# Designing a minibinder for the flagellar protein FlgN

The target is bacterial FlgN: MSVDLNNFEVLLREERALYTRILEKLNELIKAGRMKDGDKISEITSELITIESDASRREEEMTDLVHKTAEKIGIEPTNFKLSLLDKEGKYVSGIDELRRLVSEVARSAAEASGVLSANVEIIEETVKILESLDARAGGYGPEKAKPFSSKLLDRSA

The starting binder: MSFLLFRRLARQNLLSLIAFIHAAERAVRNVGGGDDDPPPSPDQRELRVFEEIMDERVEVFEKAEDEDADDEEVERAIERVERAERR

Predicted structure:
Amino acid sequence: MSVDLNNFEVLLREERALYTRILEKLNELIKAGRMKDGDKISEITSELITIESDASRREEEMTDLVHKTAEKIGIEPTNFKLSLLDKEGKYVSGIDELRRLVSEVARSAAEASGVLSANVEIIEETVKILESLDARAGGYGPEKAKPFSSKLLDRSA
Amino acid sequence: MSFLLFRRLARQNLLSLIAFIHAAERAVRNVGGGDDDPPPSPDQRELRVFEEIMDERVEVFEKAEDEDADDEEVERAIERVERAERR
């Protein structure tokens, strides 16, 4: 089989670097969330958006490479495994590391979402209390005397 | 499990997080909002849905990381997450 593995090696190395960066930013996000530092949260979010744009491009490149390679060797892309081409196991540890990084990212993302959700709940309750007191005092600060109605929400985000 | 499927799930997890963060930022901004028709609390419901999806994705990745998990179990977990995302 004369398929060029160098393209896979480059993409895998770049993926590991990308997910390492994501994990670093998620750890910063969790810390910023616990400190309730909204400016830092916004800064990290902007960085994650940039990283996600990279991730989207790299996924397209990997998908294209997998599909072209699968066509050359006559298999369905969904059955493609790098082990079909990497008979010496040269890239096994790199793939295992990527799986581990992705799992850590998933765990950190779940923790971050929990921290941010709790922050929103606390802030919402505090503002409702302050708006209730302010409405009695005649309108100091933002004037939101009427909460949105109790009807079920149908807004698409 | 297929490498493409695992890689796709990893990217979808990042996309879900980014959407969650944007929803959280909107919720915070709108709690103090100054317009005549404050946004409805769909941001709170949306955040809860995203949090559930993030928690379910952790379970999918934990099953995939466990070398003892069979493909059928991992596929069922993936289908559950995809179904939740379509809500």

All structures and binding effects here are computed, not measured.

## 1. Positions 3, 25, 27 and 44

With F3->Q, E25->R, A27->L and Q44->R, is binding tightened or loosened? Loosened, the prediction says, so the starting design remains our reference.

Binder F3 originally rests against target L12, M62 and L98, while E25, A27 and Q44 meet target T45, V120 and E124, respectively. Polar glutamine may suit that first, greasy patch poorly, but the variant cannot be placed reliably and no mutation can be singled out.

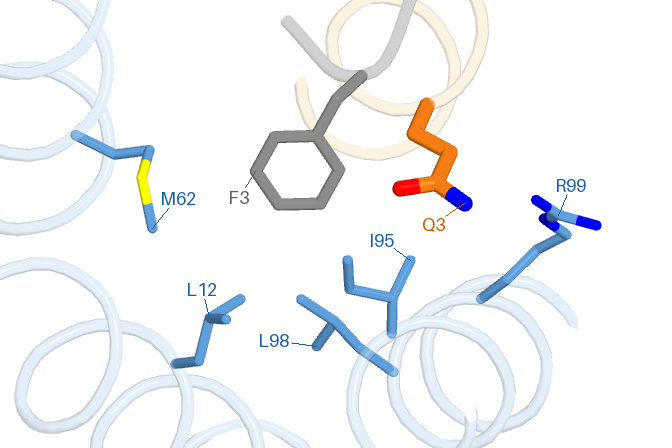
F3->Q near target L12, M62 and L98, with the old side chain gray, the new one orange and the target blue. These views use one predicted model apiece and draw its polar contacts as dashes; the description keeps to bonds found in a majority of the models.

## 2. Position 42

Is P42->A an upgrade or a downgrade for binding? Neither; it is a predicted sideways move, and the reference stays. In the binder's second helix, neither proline nor alanine at this position keeps hold of the target.

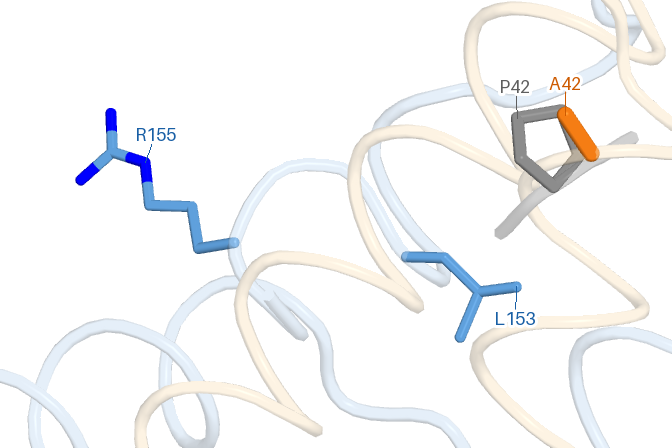
P42->A, shown with target L153 and R155.

## 3. Positions 7, 10, 11 and 21

Would R7->K, A10->S, R11->A and I21->L make a stronger or weaker binder? Neither; it is computed to be comparable, and is not kept.

In the reference, binder R7 forms a salt bridge with target E15, and R11 with target E52 and E59, while A10 and I21 make nonpolar contacts. Alanine cannot form such bridges, but the variant's pose is too uncertain to conclude that they are dispensable.

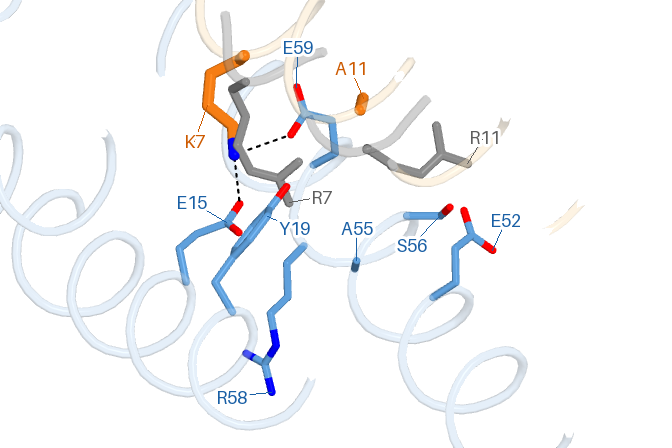
R7->K and R11->A near target E15, E52, S56 and E59.

## 4. Position 24

Does A24->Y tighten or loosen binding? It tightens it greatly in the model, and becomes the reference.

The alanine, in the binder's first helix, only grazes target L116 and V120. Tyrosine lies against both and also reaches target I41. Its broad ring probably fills hydrophobic space that a methyl group leaves empty.

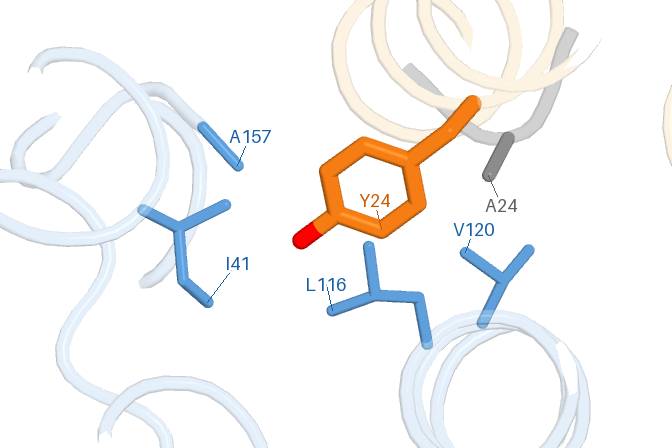
A24->Y among target I41, L116 and V120.

## 5. Position 65

Is the E65->L variant an upgrade or a downgrade? A predicted downgrade, so it is dropped.

The glutamate, in the binder's second helix, hydrogen-bonds to target S103 and pairs with target R107. Leucine can do neither and merely brushes target R99 and S103, while the binder shifts position. This patch seems to prefer a polar partner.

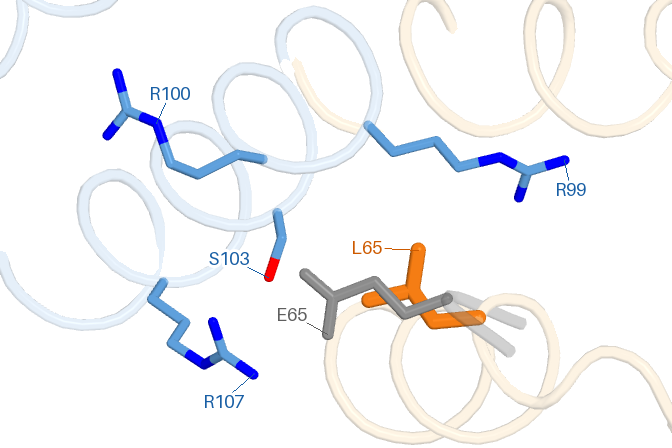
E65->L beside target R99, S103 and R107.

## 6. Positions 14, 20, 31 and 67

With L14->E, F20->Y, V31->L and E67->Y, would you expect stronger or weaker binding? Neither; it is modelled as much the same, and the reference holds.

Binder Y20 adds hydrogen bonds to target S117 and the S113 backbone. E14 hydrogen-bonds to target Y19, but gives up leucine's contact with target I22 and sits near the like charge of target E15. Binder L31 loses touch with target V127, Y67 finds no lasting partner, and E65 loses its salt bridge. Gains and losses may cancel.

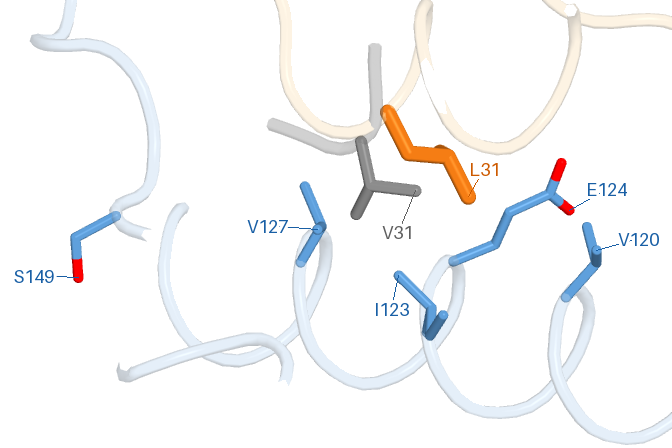
V31->L near target I123, E124 and V127.

## 7. Position 3

With F3->M, is binding tightened or loosened? Tightened considerably, by the look of the prediction, making this the reference.

Near the start of the binder's first helix, phenylalanine touches target M62 and V66. Methionine keeps V66, reaches target F80 and L82, and forms a backbone-to-backbone hydrogen bond with F80. Its flexibility plausibly lets the chain settle against this target loop. Farther off, binder S41 gains a hydrogen bond to target E124.

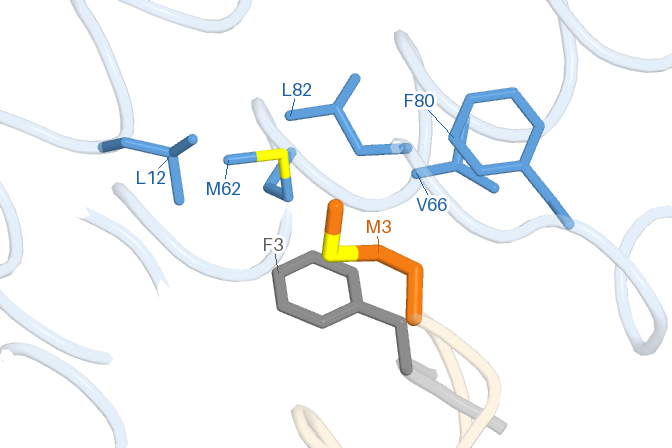
F3->M among target M62, V66, F80 and L82.

## 8. Positions 14, 25, 49 and 54

Is combining L14->F, E25->H, V49->E and M54->L an upgrade or a downgrade? A computed upgrade, and all four carry forward in the new reference.

Binder L14 touches target Y19 and I22; the larger phenylalanine spans target I22, I51, E52 and A55. H25 hydrogen-bonds to target T45, which the glutamate only skims. Binder L54 keeps target A109 and A110 but loses S113, and position 49 stays clear of the interface. The ring and hydrogen bond are plausible contributors, though neither is tested alone.

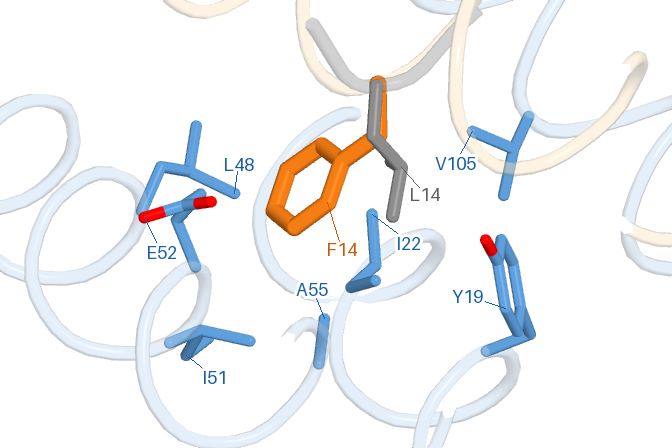
L14->F among target Y19, I22, I51, E52 and A55.

## 9. Position 12

Would Q12->Y give a stronger or weaker binder? Weaker, according to the model, so glutamine stays. Neither side chain at this first-helix position holds a contact with the target, and the small changes elsewhere do not explain the decline.

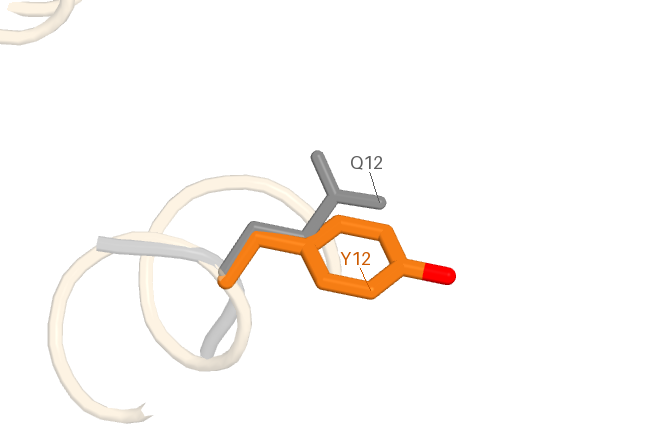
Q12->Y, with no target residue close enough to show.

## 10. Positions 1, 3, 25 and 44

Do M1->V, M3->F, H25->E and Q44->I tighten or loosen binding? They are predicted to loosen it, and are set aside.

Restoring binder F3 forfeits the contact and backbone hydrogen bond with target F80, while E25 loses the hydrogen bond to target T45. V1 makes a backbone hydrogen bond to target R99, and I44 trades target E121 for V120. The decline fits methionine's earlier advantage at position 3, although the other mutations may contribute.

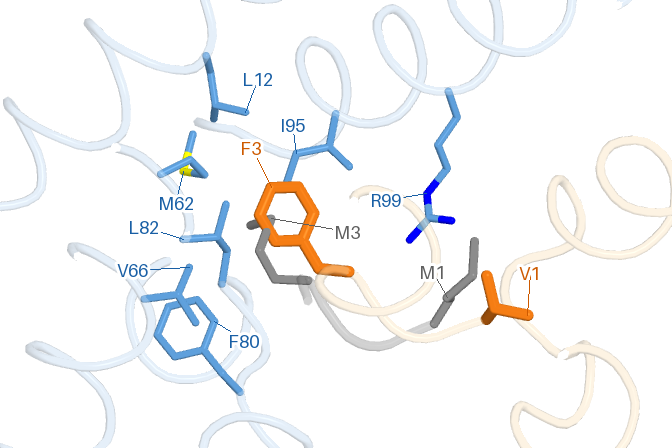
M3->F and M1->V near target M62, V66, F80 and R99.

## 11. Position 22

Is H22->R an upgrade or a downgrade? Neither; predicted binding holds level and the reference is unchanged. The binder's histidine leans on target I49, which arginine hardly reaches, suggesting that this contact matters little.

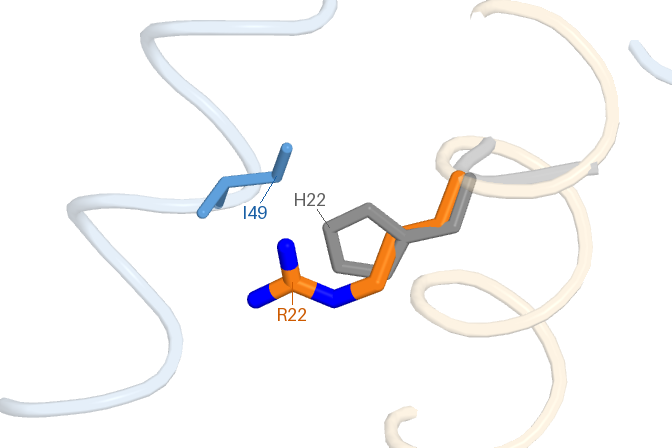
H22->R next to target I49.

## 12. Positions 4, 14, 29 and 32

Would L4->I, F14->M, R29->Y and G32->S make a stronger or weaker binder? Much weaker in the prediction, so none is kept.

Binder L4 nestles against target T63, V66, P77 and T78; isoleucine, branched closer to the backbone, retains only V66. M14 loses target I51 and A55, while Y29 and S32 make no lasting contact. The binder shifts, and M3's backbone bond to target F80 disappears. Poorer packing at positions 4 and 14 is a likely cause, but their effects cannot be separated.

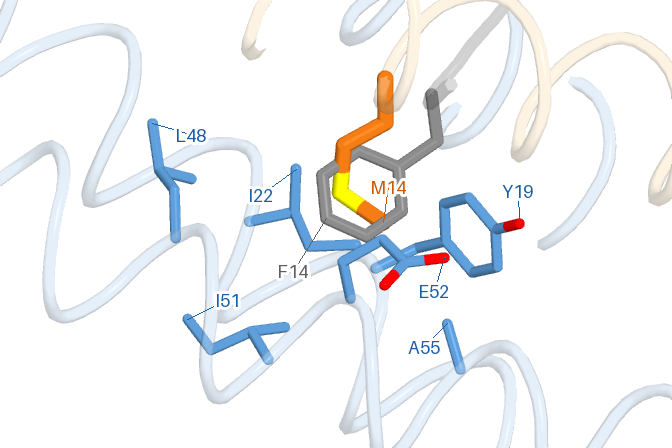
F14->M among target I22, I51, E52 and A55.

## 13. Positions 7, 22, 47 and 54

With R7->H, H22->R, L47->E and L54->F, is binding tightened or loosened? Sharply loosened, as computed, with no dependable pose; the reference stays.

Shorter, mostly neutral histidine is unlikely to preserve binder R7's salt bridge to target E15. E47 puts charge where leucine meets target S117 and V120, and F54 may crowd target A109 and A110. Any of these could hurt, whereas H22->R is neutral alone.

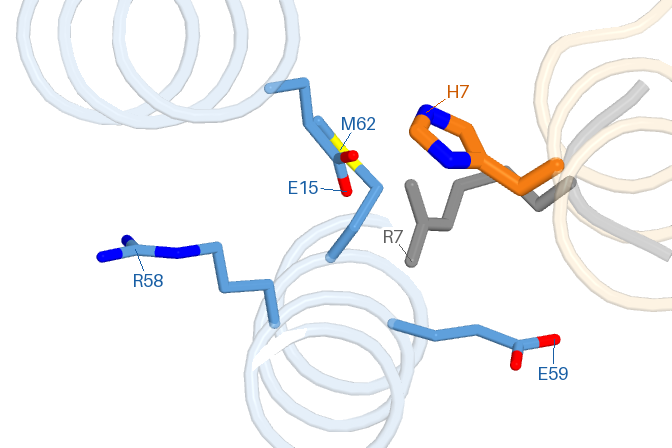
R7->H near target E15, E59 and M62.

## 14. Position 31

Is V31->I an upgrade or a downgrade? Neither in the model, so valine remains. From the binder's loop, both side chains contact target I123, E124 and V127. Isoleucine also reaches target L153, apparently to little effect.

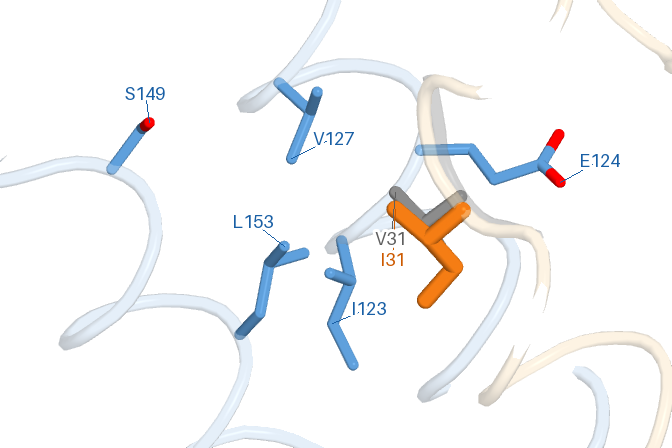
V31->I beside target I123, E124, V127 and L153.

## 15. Position 64

Would A64->D leave a stronger or weaker binder? A far weaker one is predicted, without a trustworthy pose, and it is discarded.

The alanine makes no steady contact with the target, so contacts offer no explanation. Aspartate is a poor helix former and might unsettle the binder's second helix.

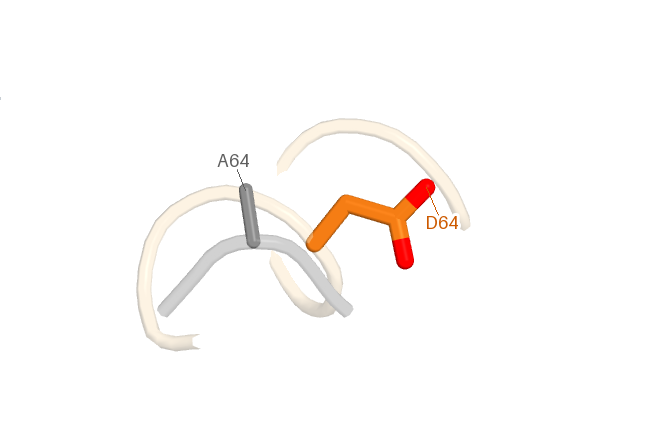
A64->D overlaid on the reference's pose, with no target residue near enough to draw.

## 16. Position 8

Does R8->K tighten or loosen binding? Seemingly neither, going by the prediction, so arginine stays. The swap preserves a positive charge in the binder's first helix, and neither side chain consistently engages the target.

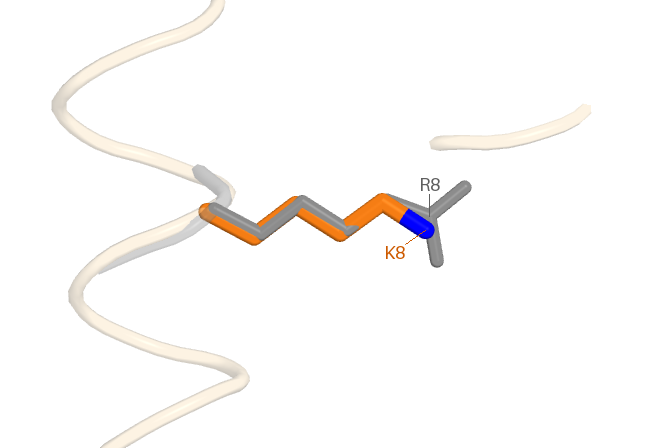
R8->K, with no target residue nearby to show.

## What FlgN wants from a binder

The best design is variant 8, which carries F3->M, L14->F, A24->Y, E25->H, V49->E and M54->L. It is predicted to bind far better than the start, with a confidently modelled interface.

Its sequence: MSMLLFRRLARQNFLSLIAFIHAYHRAVRNVGGGDDDPPPSPDQRELREFEEILDERVEVFEKAEDEDADDEEVERAIERVERAERR

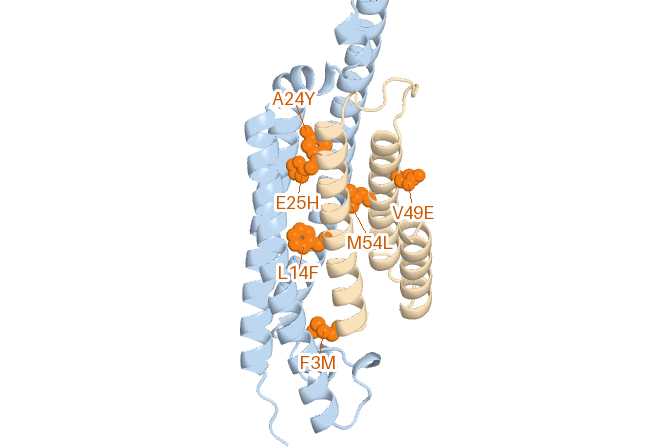
The final complex, with the target pale blue, the binder pale orange and side chains that differ from the start as orange spheres.

The predictions favor well-fitted hydrophobic side chains along the binder's first helix. The clearest cases, each isolated by a single mutation, are flexible methionine at position 3, beside target V66 and F80, and tyrosine at 24, against target I41, L116 and V120. Binder L4 and F14 also appear to fit well, though that evidence comes from combined mutations. On the second helix, binder L47, L54, V58 and F61 cover the target's face from V102 to V120.

The modelled polar contacts pair binder R7 and R11 with target E15, E52 and E59, binder H25 with target T45, and binder E65 with target S103. Only the last is supported by a single mutation.

The tested swaps at binder positions 8, 22, 31 and 42 change little. The predictions argue against leucine at 65, tyrosine at 12 and aspartate at 64, the latter two showing that even positions without target contacts need care.